Client: The target is the LWR-salt protein from Haloferacales.

Target sequence: MGLTYVFRVRFYLETAAGVHTDPREFETVVRVTPPEPGESGWMLFRDALWRGEVNDDVYARQLAESWLDVSVVACEFAELRTDEDALDDLREVIAANLDEFNAESVREVLHKYFGSAIHIKSNE

Starting nanobody, numbered sequentially: EVQLVESGGGLVQAGGSLRLFCAASGFTLSNRLIAWLRQAPGKRREWVALILAGGLTRYADSVKDRFTISRDNAKNTVSLQMNSLKPEDTAIYFCARATGGILDLWGQGTQVTVSS

Predicted starting complex, target first:
């Protein structure tokens, strides 16, 4: 189990003229695996989150639309799902790039963006 | 050139099972939202099941736990397994593709008739 962003996305479908459907709004859970460090978008949390929530509704909807190719009504952050090893890897990458976050510690970075939304699946 | 073709419909007894197929030509299904919808006589077309680009699925409450949508990328098809069929499932079943949230391509439909 690696590191995964979990979002709740509401989207809608439109039909061509003359076709009626019901309902048009849907809800789904989207799991996003972050890019490797150095690839575009690896710091998704910095760009998209604040204290465990999306920081900009418009940007969050645009991200969800790029993932699903549908019209998005809302995109909400649910949690960062991870195990201890993946979280340690994230901590190391944050530490190596700490100046990118204008923060004094890894703990500060994680709290600032994820808040209390980190969900760790320990060994069973 | 680009089209969807449904197949697998027919007459079945209540409690029976049937598997519908939606085959795409002229484009690939692997990164597309594909929907199954149905229309009973005198009723509006209603959604039944969705499969999104990432493989996520959603079902109408009336068919949840009885129907299963799945995608076969190698065959470029989406299927709808329908179990525990009821007379109220009788309808013409359509598959459709969404592009940017718009259902822009439809198949011709396949009739499913469930006798009591």
């Amino acid at each position: 189990m690696g590191l995964t962003y979990v979002f709740r996305v509401r989207f809608y479908l439109e039909t061509a003229a003359g076709v009626h459907t019901d309902p048009r709004e849907f809800e789904t859970v989207v799991r996003v695996t972050p890019p490797e460090p150095g690839e575009s978008g690896w710091m998704l949390f910095r760009d998209a989150l604040w204290r465990g929530e999306v920081n900009d509704d418009v940007y969050a909807r645009q991200l969800a639309e790029s993932w699903l190719d549908v019209s998005v009504v809302a995109c909400e952050f649910a949690e960062l799902r991870t195990d201890e090893d993946a979280l340690d890897d994230l901590r190391e990458v944050i530490a190596a790039n700490l100046d990118e976050f204008n923060a004094e510690s890894v703990r500060e970075v994680l709290h600032k963006y994820f808040g209390s939304a980190i969900h760790i699946k320990s060994n069973e | 050139e680009v089209q969807l073709v449904e197949s697998g419909g027919g007459l079945v007894q209540a409690g029976g099972s049937l598997r519908l197929f939606c085959a795409a030509s002229g484009f690939t299904l692997s990164n597309r939202l594909i929907a199954w919808l149905r229309q009973a006589p005198g009723k509006r077309r209603e959604w039944v099941a969705l499969i999104l680009a990432g493989g996520l699925t959603r079902y109408a409450d009336s068919v949840k736990d009885r129907f299963t949508i799945s995608r076969d990328n190698a065959k470029n098809t989406v299927s709808l397994q329908m179990n525990s069929l009821k007379p109220e499932d009788t309808a013409i079943y359509f598959c459709a593709r969404a592009t940017g949230g718009i259902l822009d391509l439809w198949g011709q439909g396949t009739q499913v008739t469930v006798s009591s």

Consultant: None of these binders has been made or tested, so every structure and outcome here is a prediction.

Client: The first candidate combines L52F in CDR2 with T99M and G101N in CDR3. How does it fare?

Consultant: It comes out ahead in the prediction and becomes the working design. Gly101 offered only backbone hydrogen bonds, to the target's Glu14 and Asp69. Asn101 keeps the Glu14 bond, gives up the other, and uses its side chain to hydrogen-bond with the target's backbone at Tyr12 and Ser71. Phe52 rests on the target's Phe11 and Leu68 as leucine did, while Met99 finds no lasting contact where threonine grazed Asp69. The asparagine is a plausible source of the gain, but the replacements are not separated.

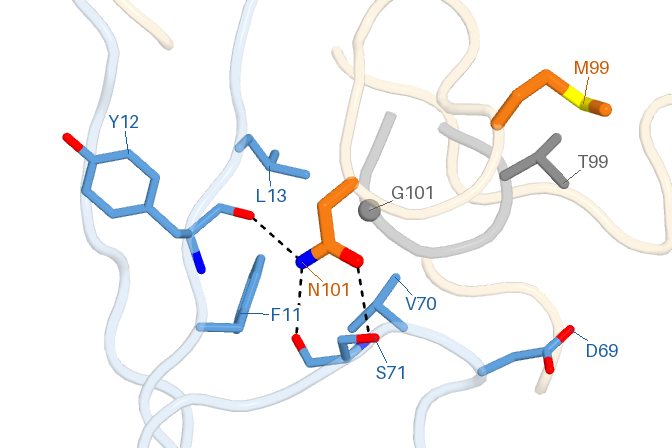
G101N and T99M near target Tyr12, Asp69 and Ser71, with old side chains gray, new ones orange and target residues blue. Each close-up shows one of several predicted models, with close polar atoms joined by dashes; some don't hold up in repeat predictions, and the text doesn't count them.

Client: What about N101F with I102F, both in CDR3?

Consultant: The pair is expected to reduce affinity. Phenylalanine cannot make Asn101's side-chain hydrogen bonds, and Ile102 only brushed the target's Glu14, Thr15 and Ala16. No reliable pose emerges, so the new contacts are unknown.

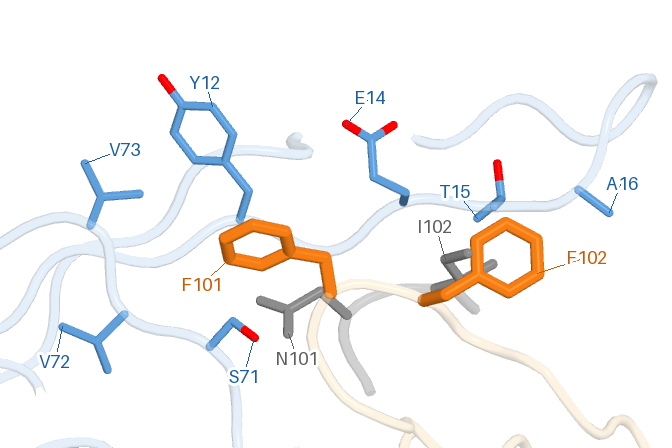
N101F and I102F with target Tyr12, Glu14, Thr15, Ala16 and Ser71.

Client: And N101L alone?

Consultant: It falls behind the working design in the prediction, again without a dependable pose. Leucine is close to asparagine in size but has no polar tip, so it probably leaves the target's backbone at Tyr12 and Ser71 without a partner.

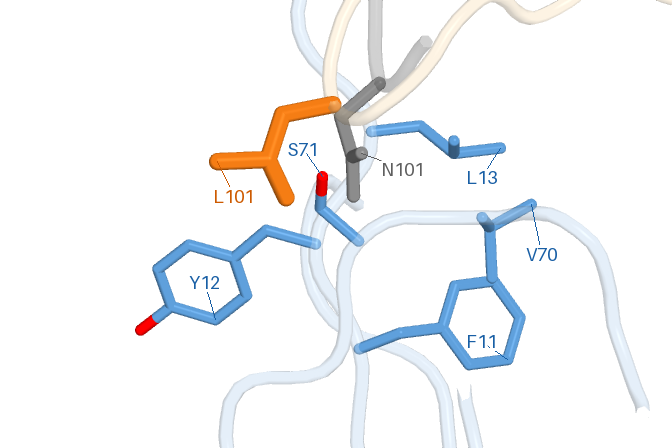
N101L with target Tyr12, Leu13 and Ser71.

Client: What does N101F do by itself?

Consultant: It is expected to reduce affinity sharply, and the binder cannot be placed with confidence. A bulky ring probably fits poorly where the small amide reached the target's backbone. With no pose for either, I cannot say why it fares worse alone than alongside I102F.

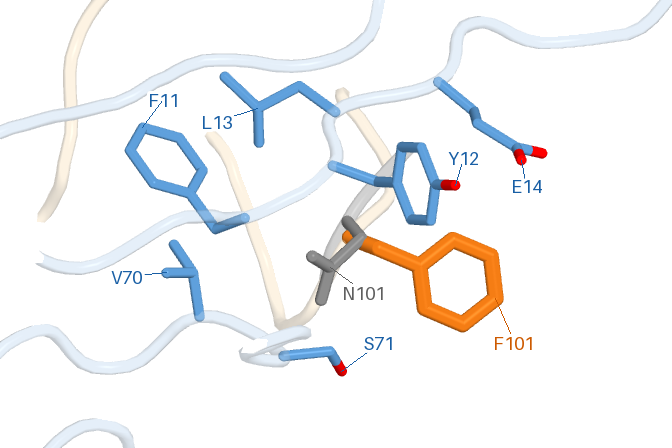
N101F with target Tyr12, Glu14 and Ser71.

Client: The next candidate pairs F52I with I102L.

Consultant: That one comes out behind in the prediction. Ile52 still lies against the target's Phe11 and Leu68, and Leu102 settles on Glu14 and Thr15, which isoleucine only skimmed. The binder's Leu33 and Ala53 also gain contacts, with Phe11 and Leu68 respectively. These contacts do not explain the loss.

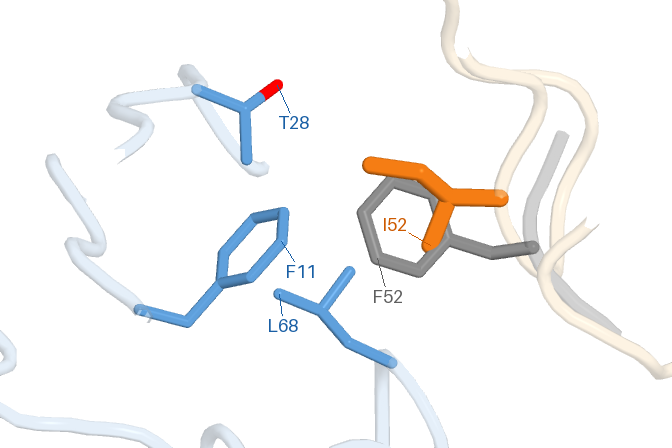
F52I with target Phe11, Thr28 and Leu68.

Client: How about L50E in CDR2 together with N101I?

Consultant: Together they are expected to reduce affinity greatly, and no trustworthy pose remains. Leu50 sat on a hydrophobic patch formed by the target's Phe11, Leu13 and Phe26, an awkward place for a charge. Isoleucine also removes Asn101's polar side chain. Either could be responsible.

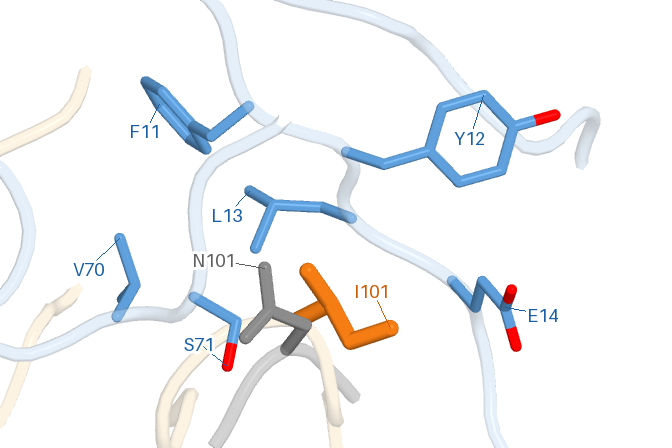
N101I laid onto the earlier design's pose, with target Tyr12, Glu14 and Ser71.

Client: And L56F in CDR2 with I102P?

Consultant: The prediction puts this candidate far behind, with its placement uncertain. Leu56 lightly touched the target's Thr28, Val29, Val30 and Leu68, and a ring may not fit there. Proline restricts the backbone between the binder's residues 101 and 103, both hydrogen-bonded to the target's Glu14, so it could distort that pairing. Their effects cannot be told apart.

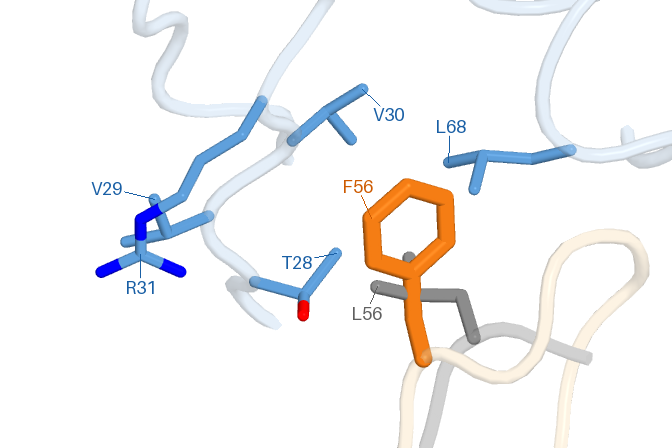
L56F with target Thr28, Val29, Val30 and Leu68.

Client: What happens with L50V?

Consultant: A large drop in affinity is expected, and no convincing pose is found. Valine is still hydrophobic, but it is shorter and branches next to the backbone. It may be unable to fill the space leucine occupied against the target's Phe11, Leu13 and Phe26.

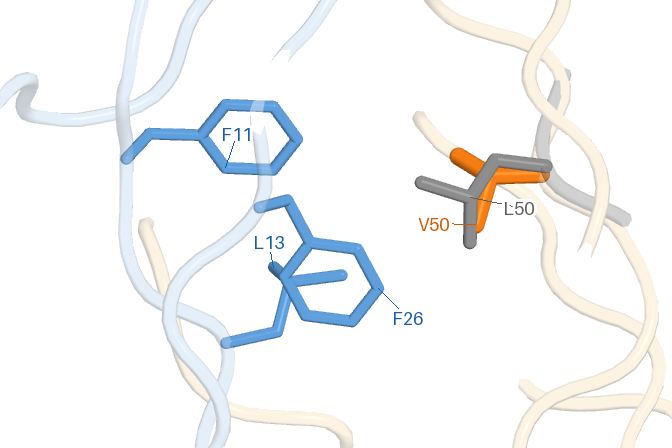
L50V with target Phe11, Leu13 and Phe26.

Client: And L50E on its own?

Consultant: It too lands far behind in the prediction, with no reliable pose, so it needs no help from N101I to do damage. Glutamate has the reach, but burying its charge on the target's hydrophobic patch is probably costly. Taken with valine, this suggests the site needs both leucine's shape and its nonpolar character.

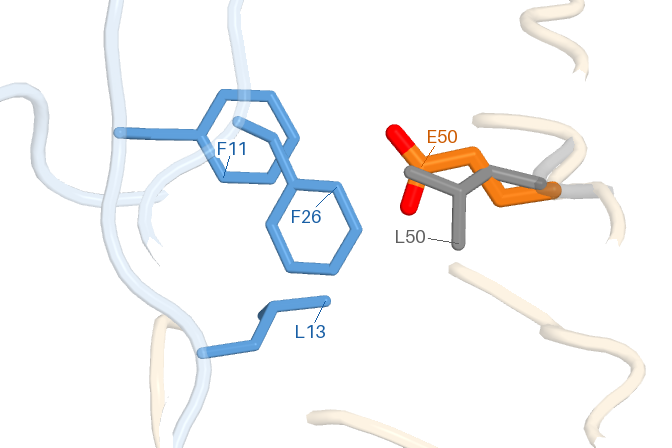
L50E laid onto the earlier design's pose, with target Phe11, Leu13 and Phe26.

Client: Next is N31D in CDR1 with L103S in CDR3.

Consultant: This candidate is expected to reduce affinity steeply, and its pose is unresolved. Asn31 grazed the target's Asp69, which could repel a new aspartate. Leu103 made backbone hydrogen bonds with the target's Glu14 and Ala16. Serine could make those too, but may hold an extended backbone less well. Neither explanation is checked separately.

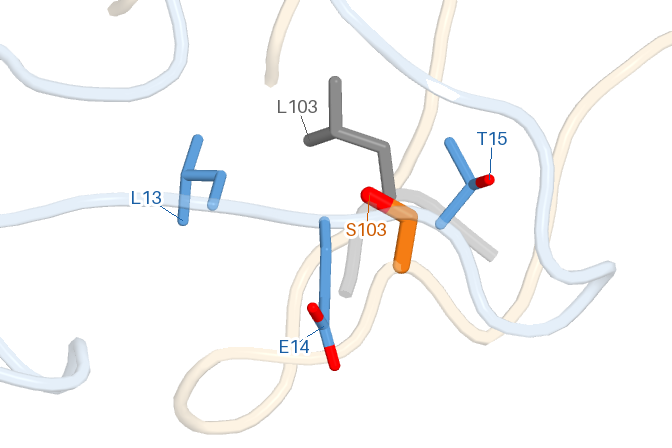
L103S with target Leu13, Glu14 and Thr15.

Client: What about D104P, further along CDR3?

Consultant: It comes out behind in the prediction. Asp104 had no persistent contact with the target, and Pro104 merely brushes Ala16. The contacts do not account for this result, though proline might strain the binder's loop.

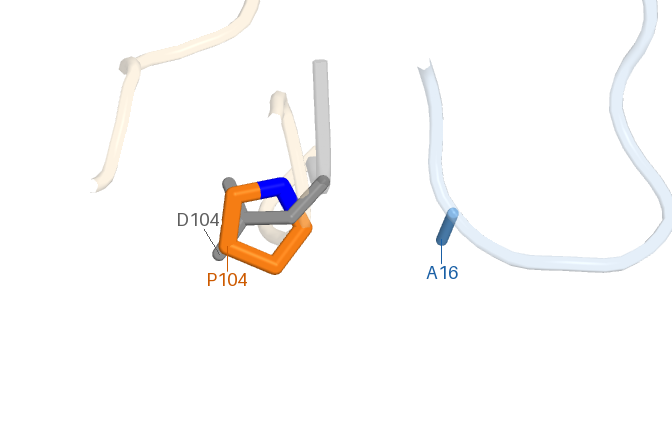
D104P with target Ala16.

Client: How does N101D compare?

Consultant: Affinity is expected to fall a long way, and no pose is dependable. Aspartate has nearly asparagine's shape, but it is charged and its side chain cannot donate a hydrogen bond. I infer that the target's backbone around Tyr12 and Ser71 suits a neutral amide, which can both donate and accept.

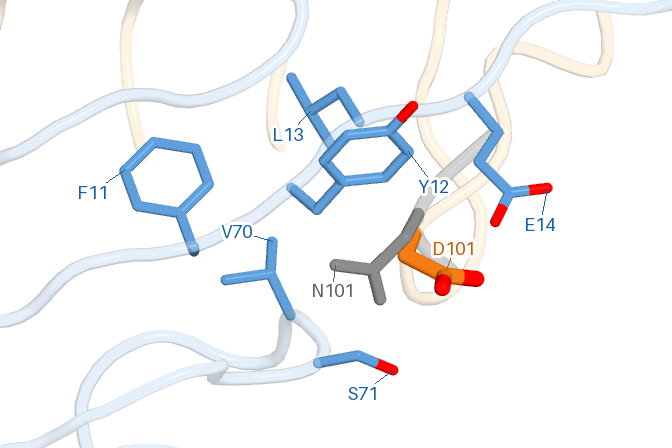
N101D with target Tyr12, Glu14 and Ser71.

Client: And F52Y combined with D104F?

Consultant: The combination trails far behind in the prediction, without a credible pose. Tyrosine adds a hydroxyl to a ring that lay against the target's nonpolar Phe11 and Leu68. Phe104 puts a large hydrophobic group where aspartate made no lasting contact. This candidate alone cannot divide the blame.

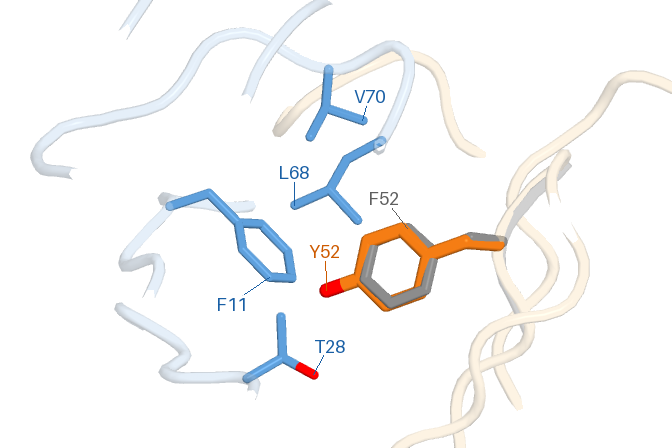
F52Y laid onto the earlier design's pose, with target Phe11, Leu68 and Val70.

Client: Then what does F52Y do alone?

Consultant: It is expected to reduce affinity heavily even without D104F, and the pose is again uncertain. The hydroxyl is the only difference, so it probably either crowds the site by the target's Phe11 and Leu68 or is buried without a hydrogen-bond partner.

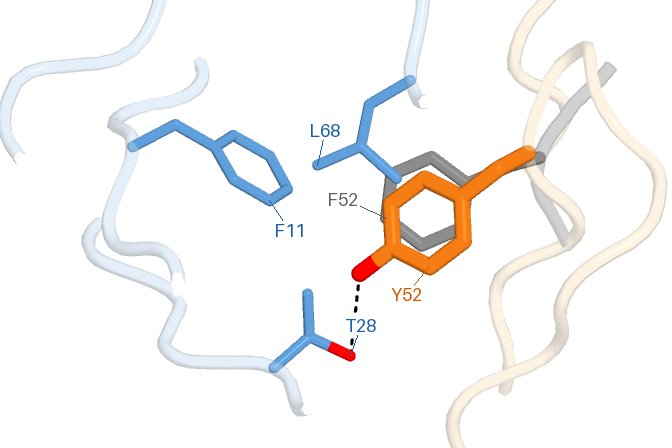
F52Y with target Phe11, Thr28 and Leu68.

Client: And F52M?

Consultant: Methionine comes out behind in the prediction. It keeps the contact with the target's Phe11 but trades Leu68 for Thr28. The binder's Ala53 now meets Leu68, and its Leu33 reaches Phe11 and Val70. Those additions apparently do not compensate, perhaps because a flexible chain fills this spot less snugly than the ring.

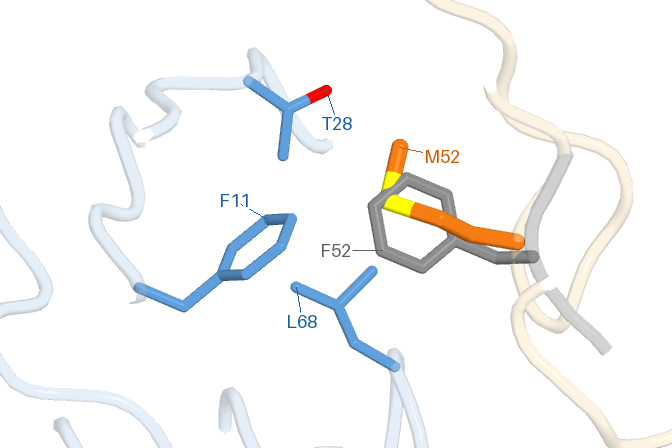
F52M with target Phe11, Thr28 and Leu68.

Client: The next candidate has F52L and L103Y.

Consultant: It is expected to enhance affinity, and it becomes the working design. Leu103 contributed backbone hydrogen bonds to the target's Glu14 and Ala16. Tyr103 keeps the Glu14 bond and lays its ring against Leu13, Thr15 and Thr21. The framework engages too: the binder's Arg45 forms a backbone hydrogen bond with the target's His20 and leans on Thr21, and its Trp106 shifts from Val19 to Thr21. Leu52, the starting residue, holds Leu68 but loses phenylalanine's contact with Phe11. The tyrosine's broader packing is a likely cause, though it is not isolated.

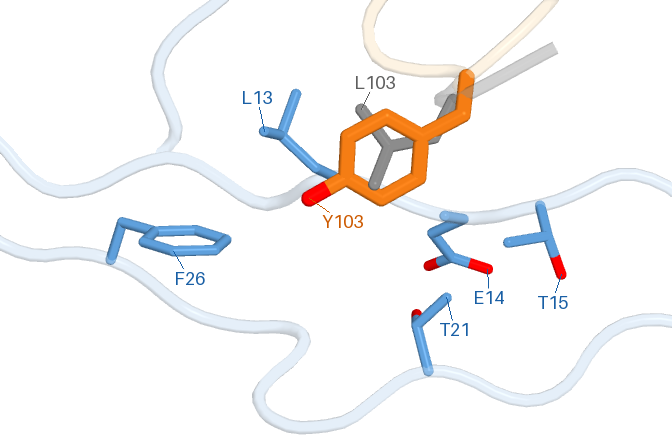
L103Y with target Leu13, Glu14, Thr15 and Thr21.

Client: What about R58M in CDR2?

Consultant: This replacement comes out ahead in the prediction and is carried into the working design. Arg58 packed only on the target's Thr28. Met58 keeps that contact and adds Phe11 and Phe26, while the binder's Trp106 regains Val19. An uncharged, flexible side chain probably suits those aromatic rings better than arginine's charged tip.

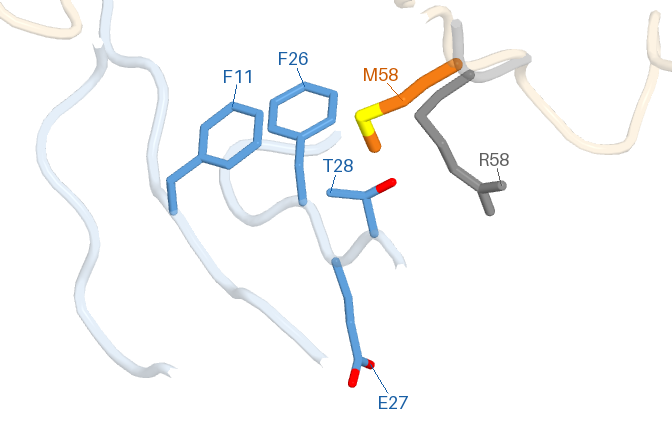
R58M with target Phe11, Phe26 and Thr28.

Client: And I102F with Y103L?

Consultant: They are expected to reduce affinity, so the working design stays. Phe102 extends isoleucine's contact with the target's Thr15 to Glu14 and Ala16, and the binder's Leu50 and Leu52 gain hydrophobic contacts. But Leu103 loses the tyrosine's packing on Leu13 and Thr21, the binder's Arg45 leaves Thr21, and Asn101 loses its hydrogen bonds to Tyr12 and Ser71. This fits a useful role for Tyr103, although Phe102 may share the blame.

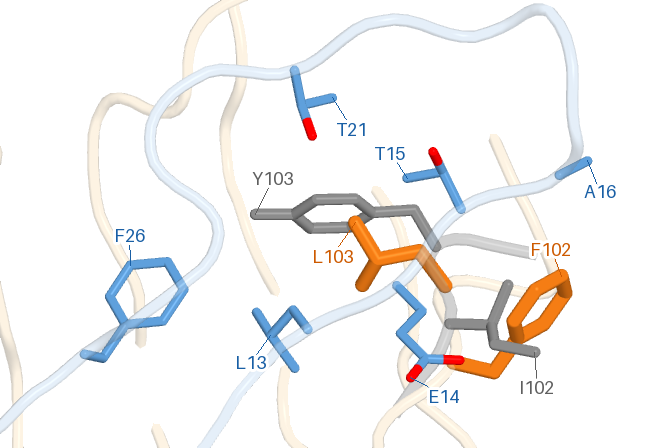
Y103L and I102F with target Leu13, Glu14, Thr15, Ala16 and Thr21.

Client: Which design is best overall?

Consultant: The one carrying R58M, T99M, G101N and L103Y, with position 52 back at leucine. It comes out far ahead of the start in the prediction, with a confidently modelled interface.

Final sequence: EVQLVESGGGLVQAGGSLRLFCAASGFTLSNRLIAWLRQAPGKRREWVALILAGGLTMYADSVKDRFTISRDNAKNTVSLQMNSLKPEDTAIYFCARAMGNIYDLWGQGTQVTVSS

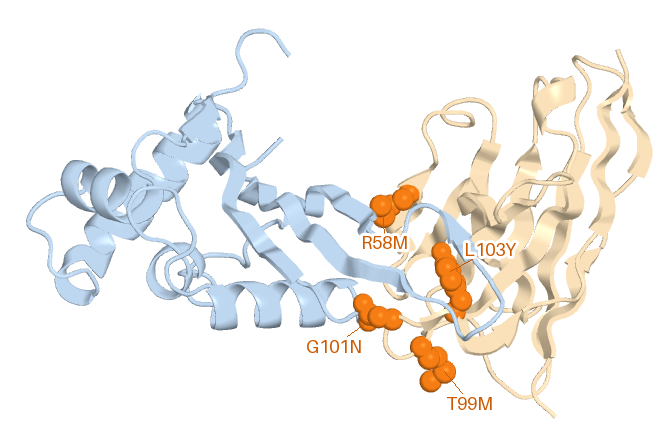
The whole final complex, with the target pale blue, the binder pale orange and side chains that differ from the start as orange spheres.

Client: So what does this target want from a binder?

Consultant: The predictions favor a CDR3 that pairs its backbone with the target's strand at Glu14. Asparagine at binder position 101 reaches the backbone of Tyr12 and Ser71, and tyrosine at 103 covers Leu13, Thr15 and Thr21. Met99 is retained without evidence of its own benefit.

From CDR2 they favor well-fitted nonpolar side chains against the target's Phe11, Phe26, Thr28 and Leu68: leucine at 50, leucine or phenylalanine at 52, and methionine at 58. The framework extends the interface, with the binder's Arg45 and Trp47 hydrogen-bonding to the target's backbone at His20 and Asp22, and its Arg44 forming a salt bridge with Asp22.

They argue against shortening or charging position 50, tyrosine or methionine at 52, large hydrophobic residues or aspartate at 101, and proline at 104. Added contacts alone are a poor guide, since several candidates gain some and still fall behind in the prediction.